The target is a nitroreductase from Actinomycetes, possibly one domain of the full protein.

Target sequence: MTEFNHRVITEFRANNGRAGAWGTHLVLIHHRGVRSNTARINPAMSLREGDAWLVVGSAMGAPRDPAWVVNLRAHPDIDIEAVVGGHLATIPVRATELTGDQRDTAFGRFVKIALAFASYQAKAGRTLPVIRFDPATS

Starting binder, a nanobody, numbered straight through from its first residue: QVQLQESGGGLVQPGGSLRLSCAASGSLVSQYNIGWYRQPPGKQREWVATIGFFGGIRYADSVKGRFAISRDNAKNTVYLQMNDLKPEDTAVYYCNARNLEGESWGQGTQVTVSS

This is the structural model for those sequences.
Amino acid sequence: MTEFNHRVITEFRANNGRAGAWGTHLVLIHHRGVRSNTARINPAMSLREGDAWLVVGSAMGAPRDPAWVVNLRAHPDIDIEAVVGGHLATIPVRATELTGDQRDTAFGRFVKIALAFASYQAKAGRTLPVIRFDPATS
Amino acid sequence: QVQLQESGGGLVQPGGSLRLSCAASGSLVSQYNIGWYRQPPGKQREWVATIGFFGGIRYADSVKGRFAISRDNAKNTVYLQMNDLKPEDTAVYYCNARNLEGESWGQGTQVTVSS
């Protein structure tokens, strides 16, 4: 984890899930290495969808999926840190990769709030994965 | 990755105006939170204004109403229009680009407000 990532995570936690100009559009993804099972945390931009959260594995348009997407495919039952009811909480979730029309509709919401996502998609040469986090049922 | 070049600084009388430019290369300004910071003589660098990844604009209280930040995506440039300049606005002004992967700084441009 980079020194910059540590600063973002620290700011997020210290400010009840608000991180500067990102506002409350961040979640912290607690993911595990595919084989190592090593715990990692990555901040990601998010949108709410009902009780779920959406994130995009954009890697700023890099040609490969980010490691946390690969890890979530292998280990989809994880925790996120997110704002719920105005307060930061750690929430057990199940990650589902959206496909087809569901993926396209969800991705369109990201493009609507930030044109940069369209640029990432154009640069990447791959379909940027969209992951939905659903709160885990009891 | 993103490289930032500030310009538009100079010497100006109190009450005057300057427009700073932050030209980006290697990446698009729309992909970042872009901020202006300044370092007055003998003081620490302080935040001035931000235009966010999501388009939100925020200002430090000391410049609110006098400064305006804007973004021109076609020119890949962020501007800081500085009006009603005061001696306390004298500083080196820096552009900053920040995303979730890291941040980049420009080299700075000097603004001097003096009679």

Every structure here is a computer model, and every verdict on binding is computed from such models, not measured.

Would ordering L100→I give us a better binder than the one we have now? L100 sits in CDR3, the nanobody's third binding loop, and reaches into a greasy patch of the target made by W22, L26, P43, A44 and M45. Isoleucine has the same atoms as leucine, branched differently. No, it is predicted to be a much worse binder, so the starting design stays as the baseline. The model finds no reliable placement for I100. Since size and greasiness barely change, the likely problem is shape: this patch seems to suit leucine's particular branching.

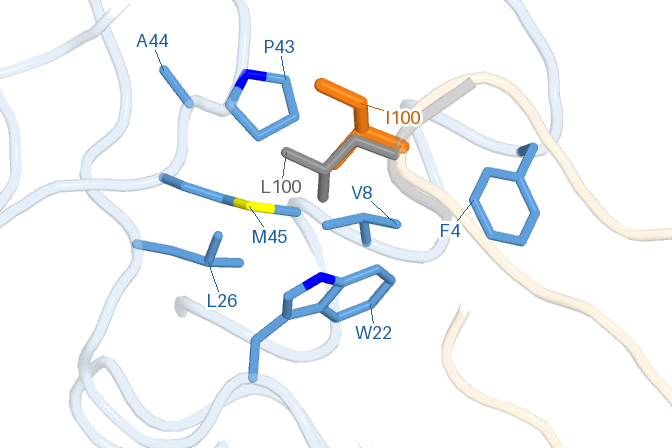
L100→I laid onto the earlier design's pose, with the old side chain in gray, the new one in orange and target residues including W22, L26, P43 and M45 in blue. These views use one predicted model apiece and draw its polar contacts as dashes; the discussion ignores those that don't recur across predictions.

We are deciding which designs to keep, so should the F54→Y variant bind the target worse than the baseline? F54 is in CDR2, the second binding loop, where its ring lies against the target's W22, H25, M45, I113 and A114. Tyrosine keeps the ring and adds a hydroxyl. Yes, the prediction is worse binding, and the baseline is unchanged. Y54 has no pose we can trust, so its contacts can't be compared. A plausible reason is that the added polar group is unwelcome among mostly greasy neighbors.

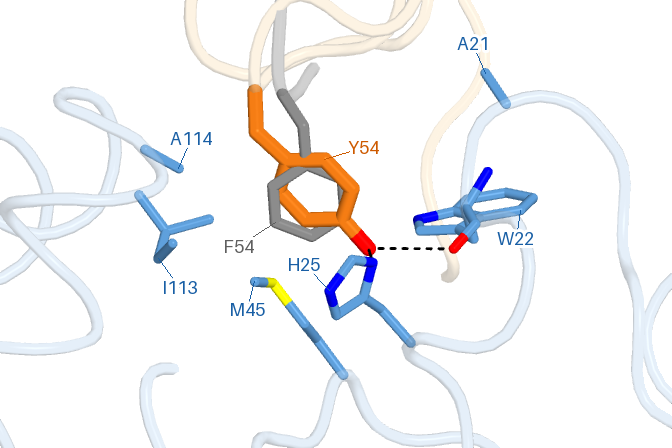
F54→Y in CDR2, shown with the target's W22, H25, M45, I113 and A114.

Is binding to the target preserved, improved or reduced following E101→K? This CDR3 glutamate rests against one target residue, M60, and the mutation flips its charge from negative to positive. Reduced, and by a wide margin, according to the prediction; we keep the baseline. The modelled position of K101 is too uncertain to read. M60 carries no charge, so the one contact we know about doesn't explain why the flip should cost so much.

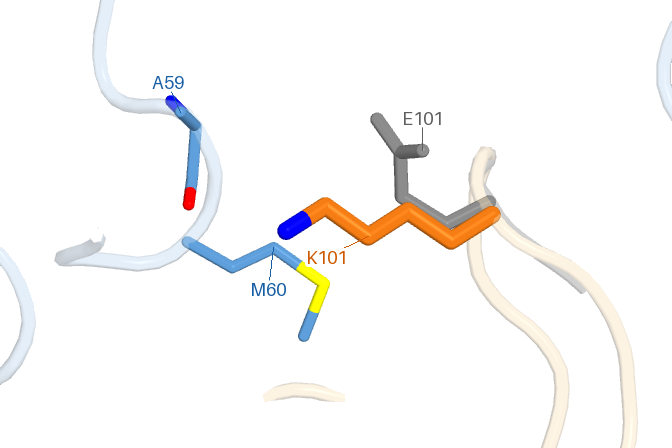
E101→K laid onto the earlier design's pose, near the target's A59 and M60.

I'm worried Q31→E might wreck binding. Should I be? Q31, in CDR1, the first binding loop, touches A116 and Y120 on the target. Glutamate is nearly the same size but brings a negative charge. No, it is expected to improve binding, and this design becomes the new baseline. E31 keeps both old contacts, adds a hydrogen bond to the target's S119 and forms a salt bridge with K123. The gain probably comes from placing a negative charge beside that positive lysine.

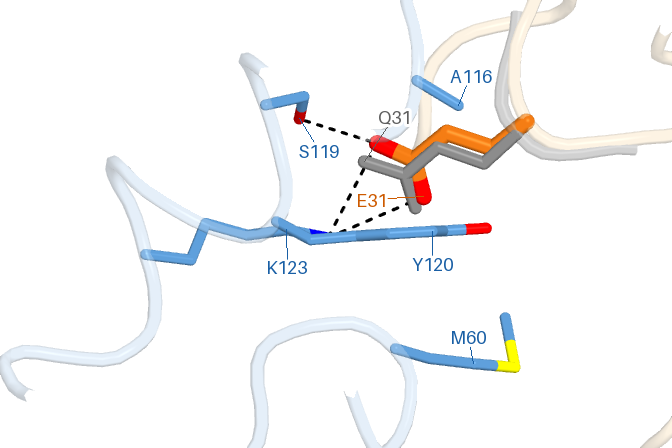
Q31→E in CDR1, shown with the target's A116, S119, Y120 and K123.

If we swap in the N99→I variant, does the binder hold onto the target any differently? N99 is a polar CDR3 residue whose one target contact is M60. Isoleucine trades that polarity for a greasy, branched side chain. Yes, it is predicted to lose its hold badly, so the E31 design remains the baseline. No dependable pose emerges for I99. On paper, a greasy residue should sit well beside a methionine, so the contacts leave this result unexplained.

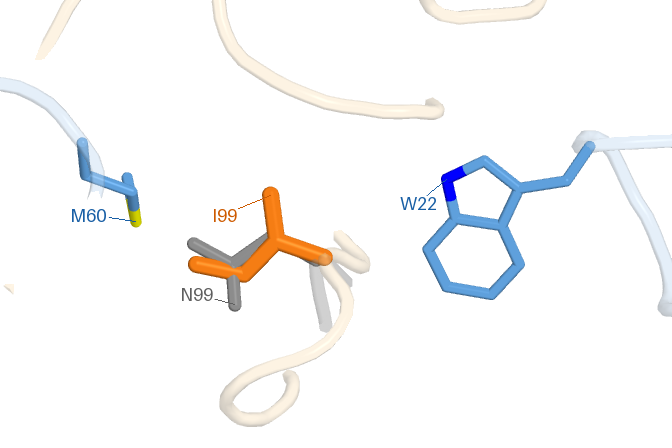
N99→I in CDR3, shown with the target's W22 and M60.

Would ordering L100→F make a better binder than the current one? We are back at the CDR3 leucine that fills the patch of W22, L26, P43, A44 and M45, this time with a larger, aromatic side chain. No, the computed result is a far worse binder, and the baseline stands. F100 can't be placed with confidence. The likeliest reading is that the ring is too bulky for a space that leucine already fills.

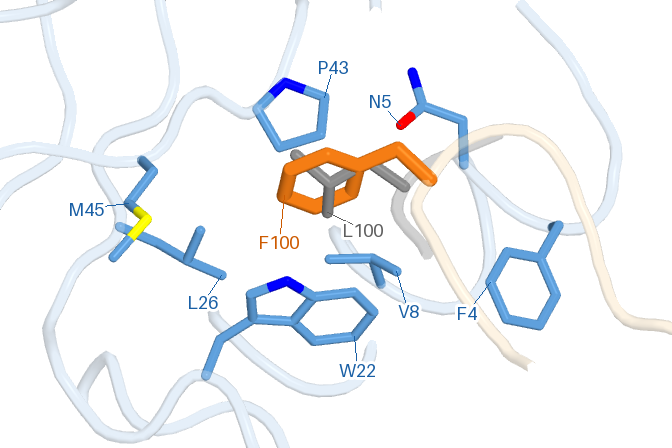
L100→F in CDR3, shown with target residues including F4, W22, L26, P43 and M45.

Still sorting keepers from discards: should the F54→I variant bind worse than the baseline? The phenylalanine in CDR2 touches the target's W22, H25, M45, I113 and A114, and isoleucine would replace its flat ring with a smaller greasy group. No, it is predicted to bind about as well, which gives no reason to replace the baseline. I54 keeps H25, M45 and I113 but gives up W22 and A114, while the binder's L100 loses its touch on M45. Staying greasy may be what lets the mutation get by with fewer contacts.

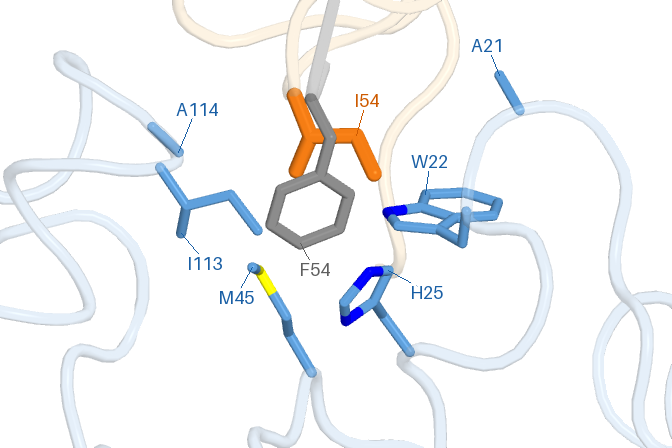
F54→I in CDR2, shown with the target's W22, H25, M45, I113 and A114.

Does F54→S preserve, improve or reduce binding to the target? The same five target residues surround position 54, but serine is both tiny and polar. Reduced, and severely, in the prediction; the baseline keeps F54. S54 gets no trustworthy pose. Serine offers little to fill the space and puts a hydroxyl where the surroundings are mostly greasy, and either could plausibly account for the drop.

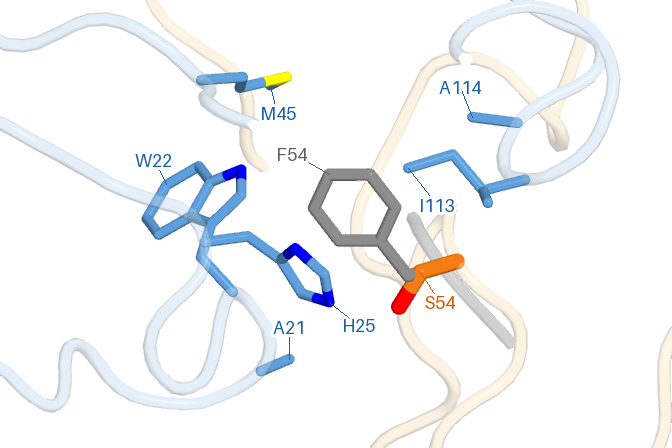
F54→S laid onto the earlier design's pose, near the target's W22, H25, M45, I113 and A114.

Should I be worried that G52→R will wreck binding? G52, in CDR2, has no side chain to speak of and makes only glancing contact with the target's A21. Arginine is long and positively charged. Yes, binding is predicted to worsen greatly, and the mutation is dropped. R52 does find partners: it packs against A21, and its side chain makes a hydrogen bond to that residue's backbone. Meanwhile, F53 loses Y120, and F54 loses W22 and A114. The bulk of arginine probably disturbs its neighbors more than its new contacts repay.

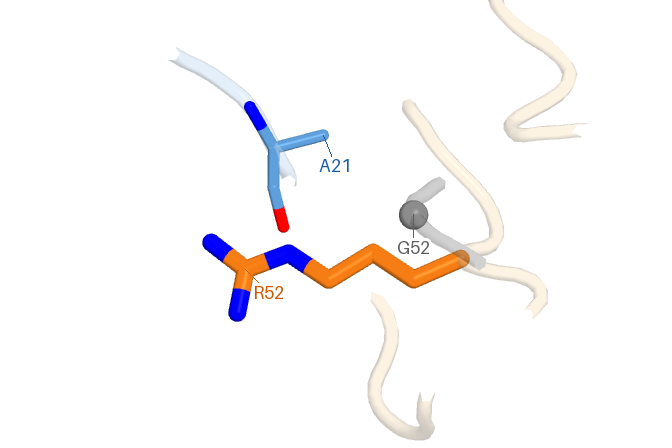
G52→R in CDR2, shown with the target's A21.

Does the binder grip the target any differently if we swap in L100→V? Valine is greasy like leucine but shorter, and it would face the same W22, L26, P43, A44 and M45. Yes, it is predicted to lose much of its grip, so L100 stays in the baseline. V100 has no settled position in the model. A shorter side chain probably fills this patch less well, which fits the idea that leucine's size and shape both matter here.

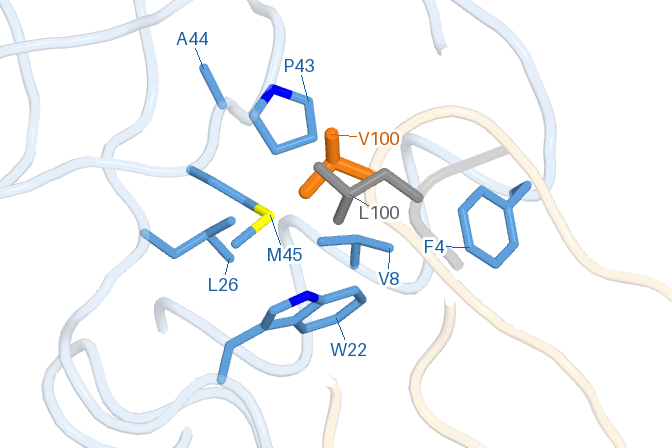
L100→V in CDR3, shown with target residues including W22, L26, P43, A44 and M45.

Would we get a better binder by ordering E103→D? E103 is a CDR3 glutamate that packs against the target's F4 and forms a salt bridge with R7. Aspartate carries the same charge on a shorter side chain. No, the prediction is an equivalent binder, and the baseline doesn't move. D103 still packs against F4, but the salt bridge to R7 is gone, perhaps because the shorter acid falls short. That bridge seems to add little to the predicted strength.

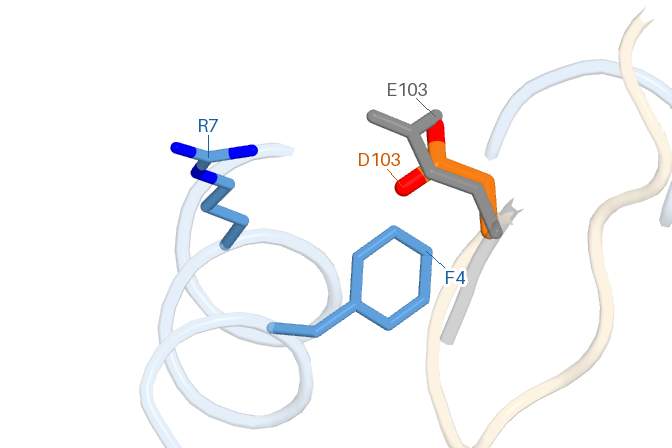
E103→D in CDR3, shown with the target's F4 and R7.

Another keep-or-drop decision: is the G52→Y variant likely to bind worse than the baseline? Here the CDR2 glycine that just brushes the target's A21 gives way to a large aromatic residue. Yes, much worse by prediction, so glycine stays. The model can't settle on a pose for Y52. Like arginine, tyrosine is far larger than glycine, and crowding is a reasonable guess for both.

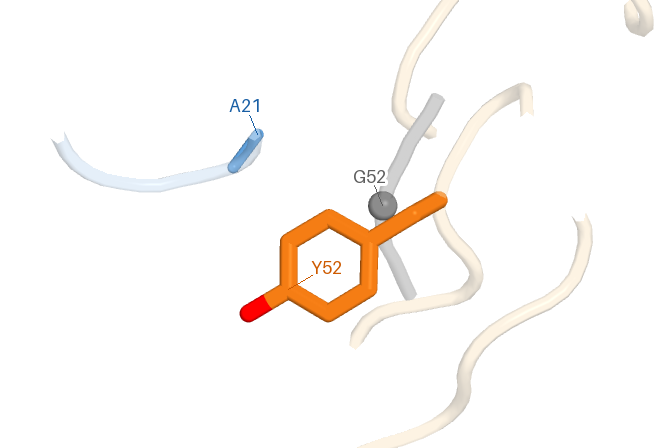
G52→Y in CDR2, shown with the target's A21.

What does F53→V do to binding: preserve it, improve it or reduce it? F53, next door in CDR2, has a broad set of target contacts: M45, A114, A116, F117 and Y120. Valine is also greasy but much smaller. Improved, says the prediction, and V53 joins E31 in the new baseline. Oddly, V53 only grazes M45, I113, A114 and A116. Elsewhere, the binder's T50 now packs against A21, while F54 loses W22. On balance the contacts look thinner, so they don't explain the gain.

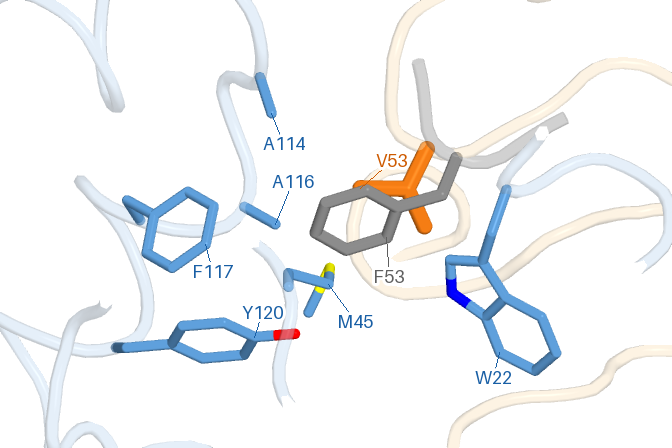
F53→V in CDR2, shown with the target's M45, A114, A116, F117 and Y120.

Is S27→G something to worry about? S27 is in CDR1 and has no steady contact with the target. Glycine simply removes its small polar side chain. No, predicted binding is left about where it was, and the baseline is kept. G27 doesn't touch the target steadily either, so a flat result is no surprise.

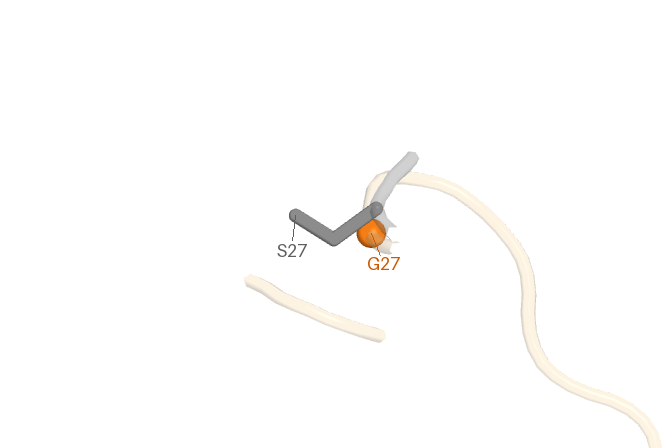
S27→G in CDR1, with no target residue close enough to be drawn.

If G56→I goes in, does the binder hold the target any differently? G56 is in CDR2 and has no steady target contact, so the mutation puts a sizable greasy side chain where there was none. Yes, it is predicted to hold on better, and I56 is carried forward with E31 and V53. The new side chain packs against the target's A21. That extra greasy contact is the likely source of the gain.

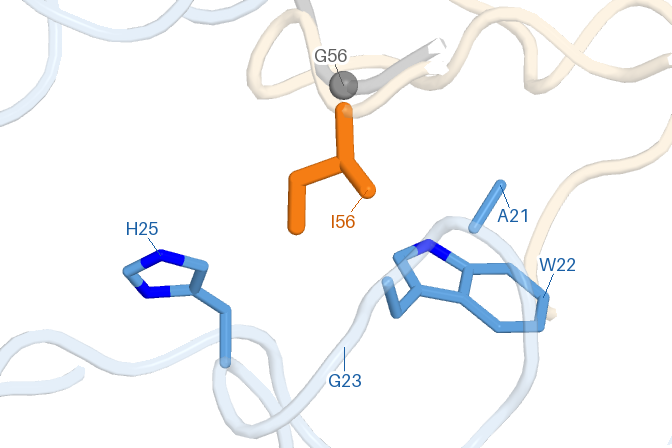
G56→I in CDR2, shown with the target's A21, W22, G23 and H25.

Would ordering N33→I give a better binder than this baseline? N33, a polar CDR1 residue, packs against the target's A21 and W22. Isoleucine is similar in size but has no polar group. No, a far worse binder is predicted, and N33 stays. I33 has no pose worth interpreting. Greasy neighbors like these might have been expected to welcome isoleucine, so the listed contacts don't tell us what asparagine provides.

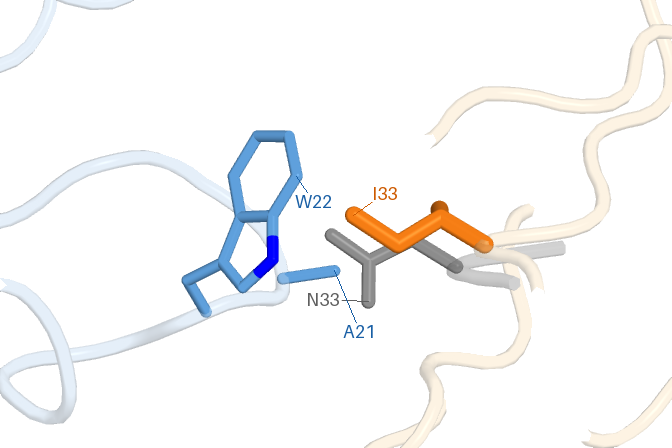
N33→I in CDR1, shown with the target's A21 and W22.

F54→Y deserves a second look now that the baseline carries E31, V53 and I56: should we expect it to bind worse? In this design F54 touches the target's H25, M45, I113 and A114. Yes, far worse in the prediction, and F54 is retained. This time the pose is clear. Y54 keeps all four contacts, and its side chain gains a hydrogen bond to the backbone of S46. The cost of burying a polar hydroxyl may outweigh that bond, which would also fit the poor results for the earlier tyrosine and for serine.

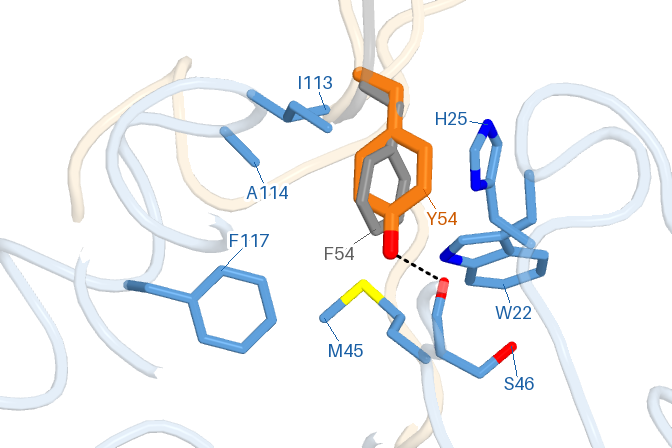
F54→Y in CDR2, shown with the target's H25, M45, S46, I113 and A114.

The best design overall therefore carries Q31→E, F53→V and G56→I, and is predicted to bind far better than the starting nanobody.

Final sequence: QVQLQESGGGLVQPGGSLRLSCAASGSLVSEYNIGWYRQPPGKQREWVATIGVFGIIRYADSVKGRFAISRDNAKNTVYLQMNDLKPEDTAVYYCNARNLEGESWGQGTQVTVSS

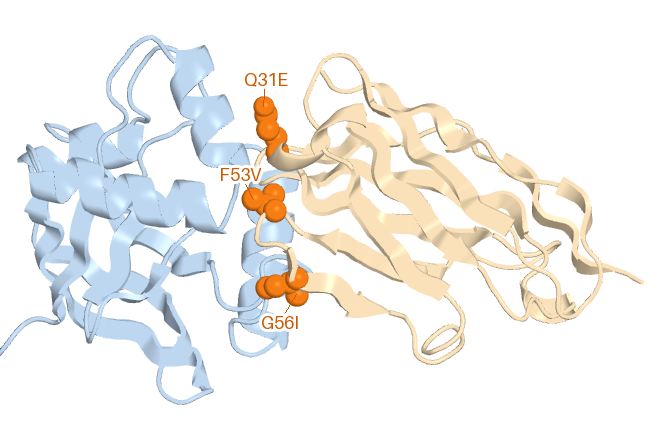
The whole final complex, with the target in pale blue, the binder in pale orange and the side chains that differ from the start as orange spheres.

So what does this target want from a binder? The predictions favor a greasy core with charges around it. At position 100, keep leucine: isoleucine, valine and phenylalanine are all predicted to be far worse against the patch of W22, L26, P43, A44 and M45. At 54, choose a greasy side chain. Phenylalanine and isoleucine come out about equal, while tyrosine and serine lose.

Charge pays where a partner is waiting. A glutamate at 31 can pair with the target's K123. R98, never varied here, is modelled in a salt bridge with E11. At 103, glutamate and aspartate score alike, so the bridge to R7 looks optional.

In CDR2, size has to suit the position. Keep glycine at 52, where both large replacements fail. Valine is favored over phenylalanine at 53, for reasons the contacts don't show, and isoleucine at 56 gains a foothold on A21. Leave N33, N99 and E101 alone: the single replacement tried at each is predicted to be very costly, though the contacts don't say why. Above all, avoid judging a mutation by its new contacts alone, since R52 and the second Y54 both gain a hydrogen bond and are still predicted to bind far worse.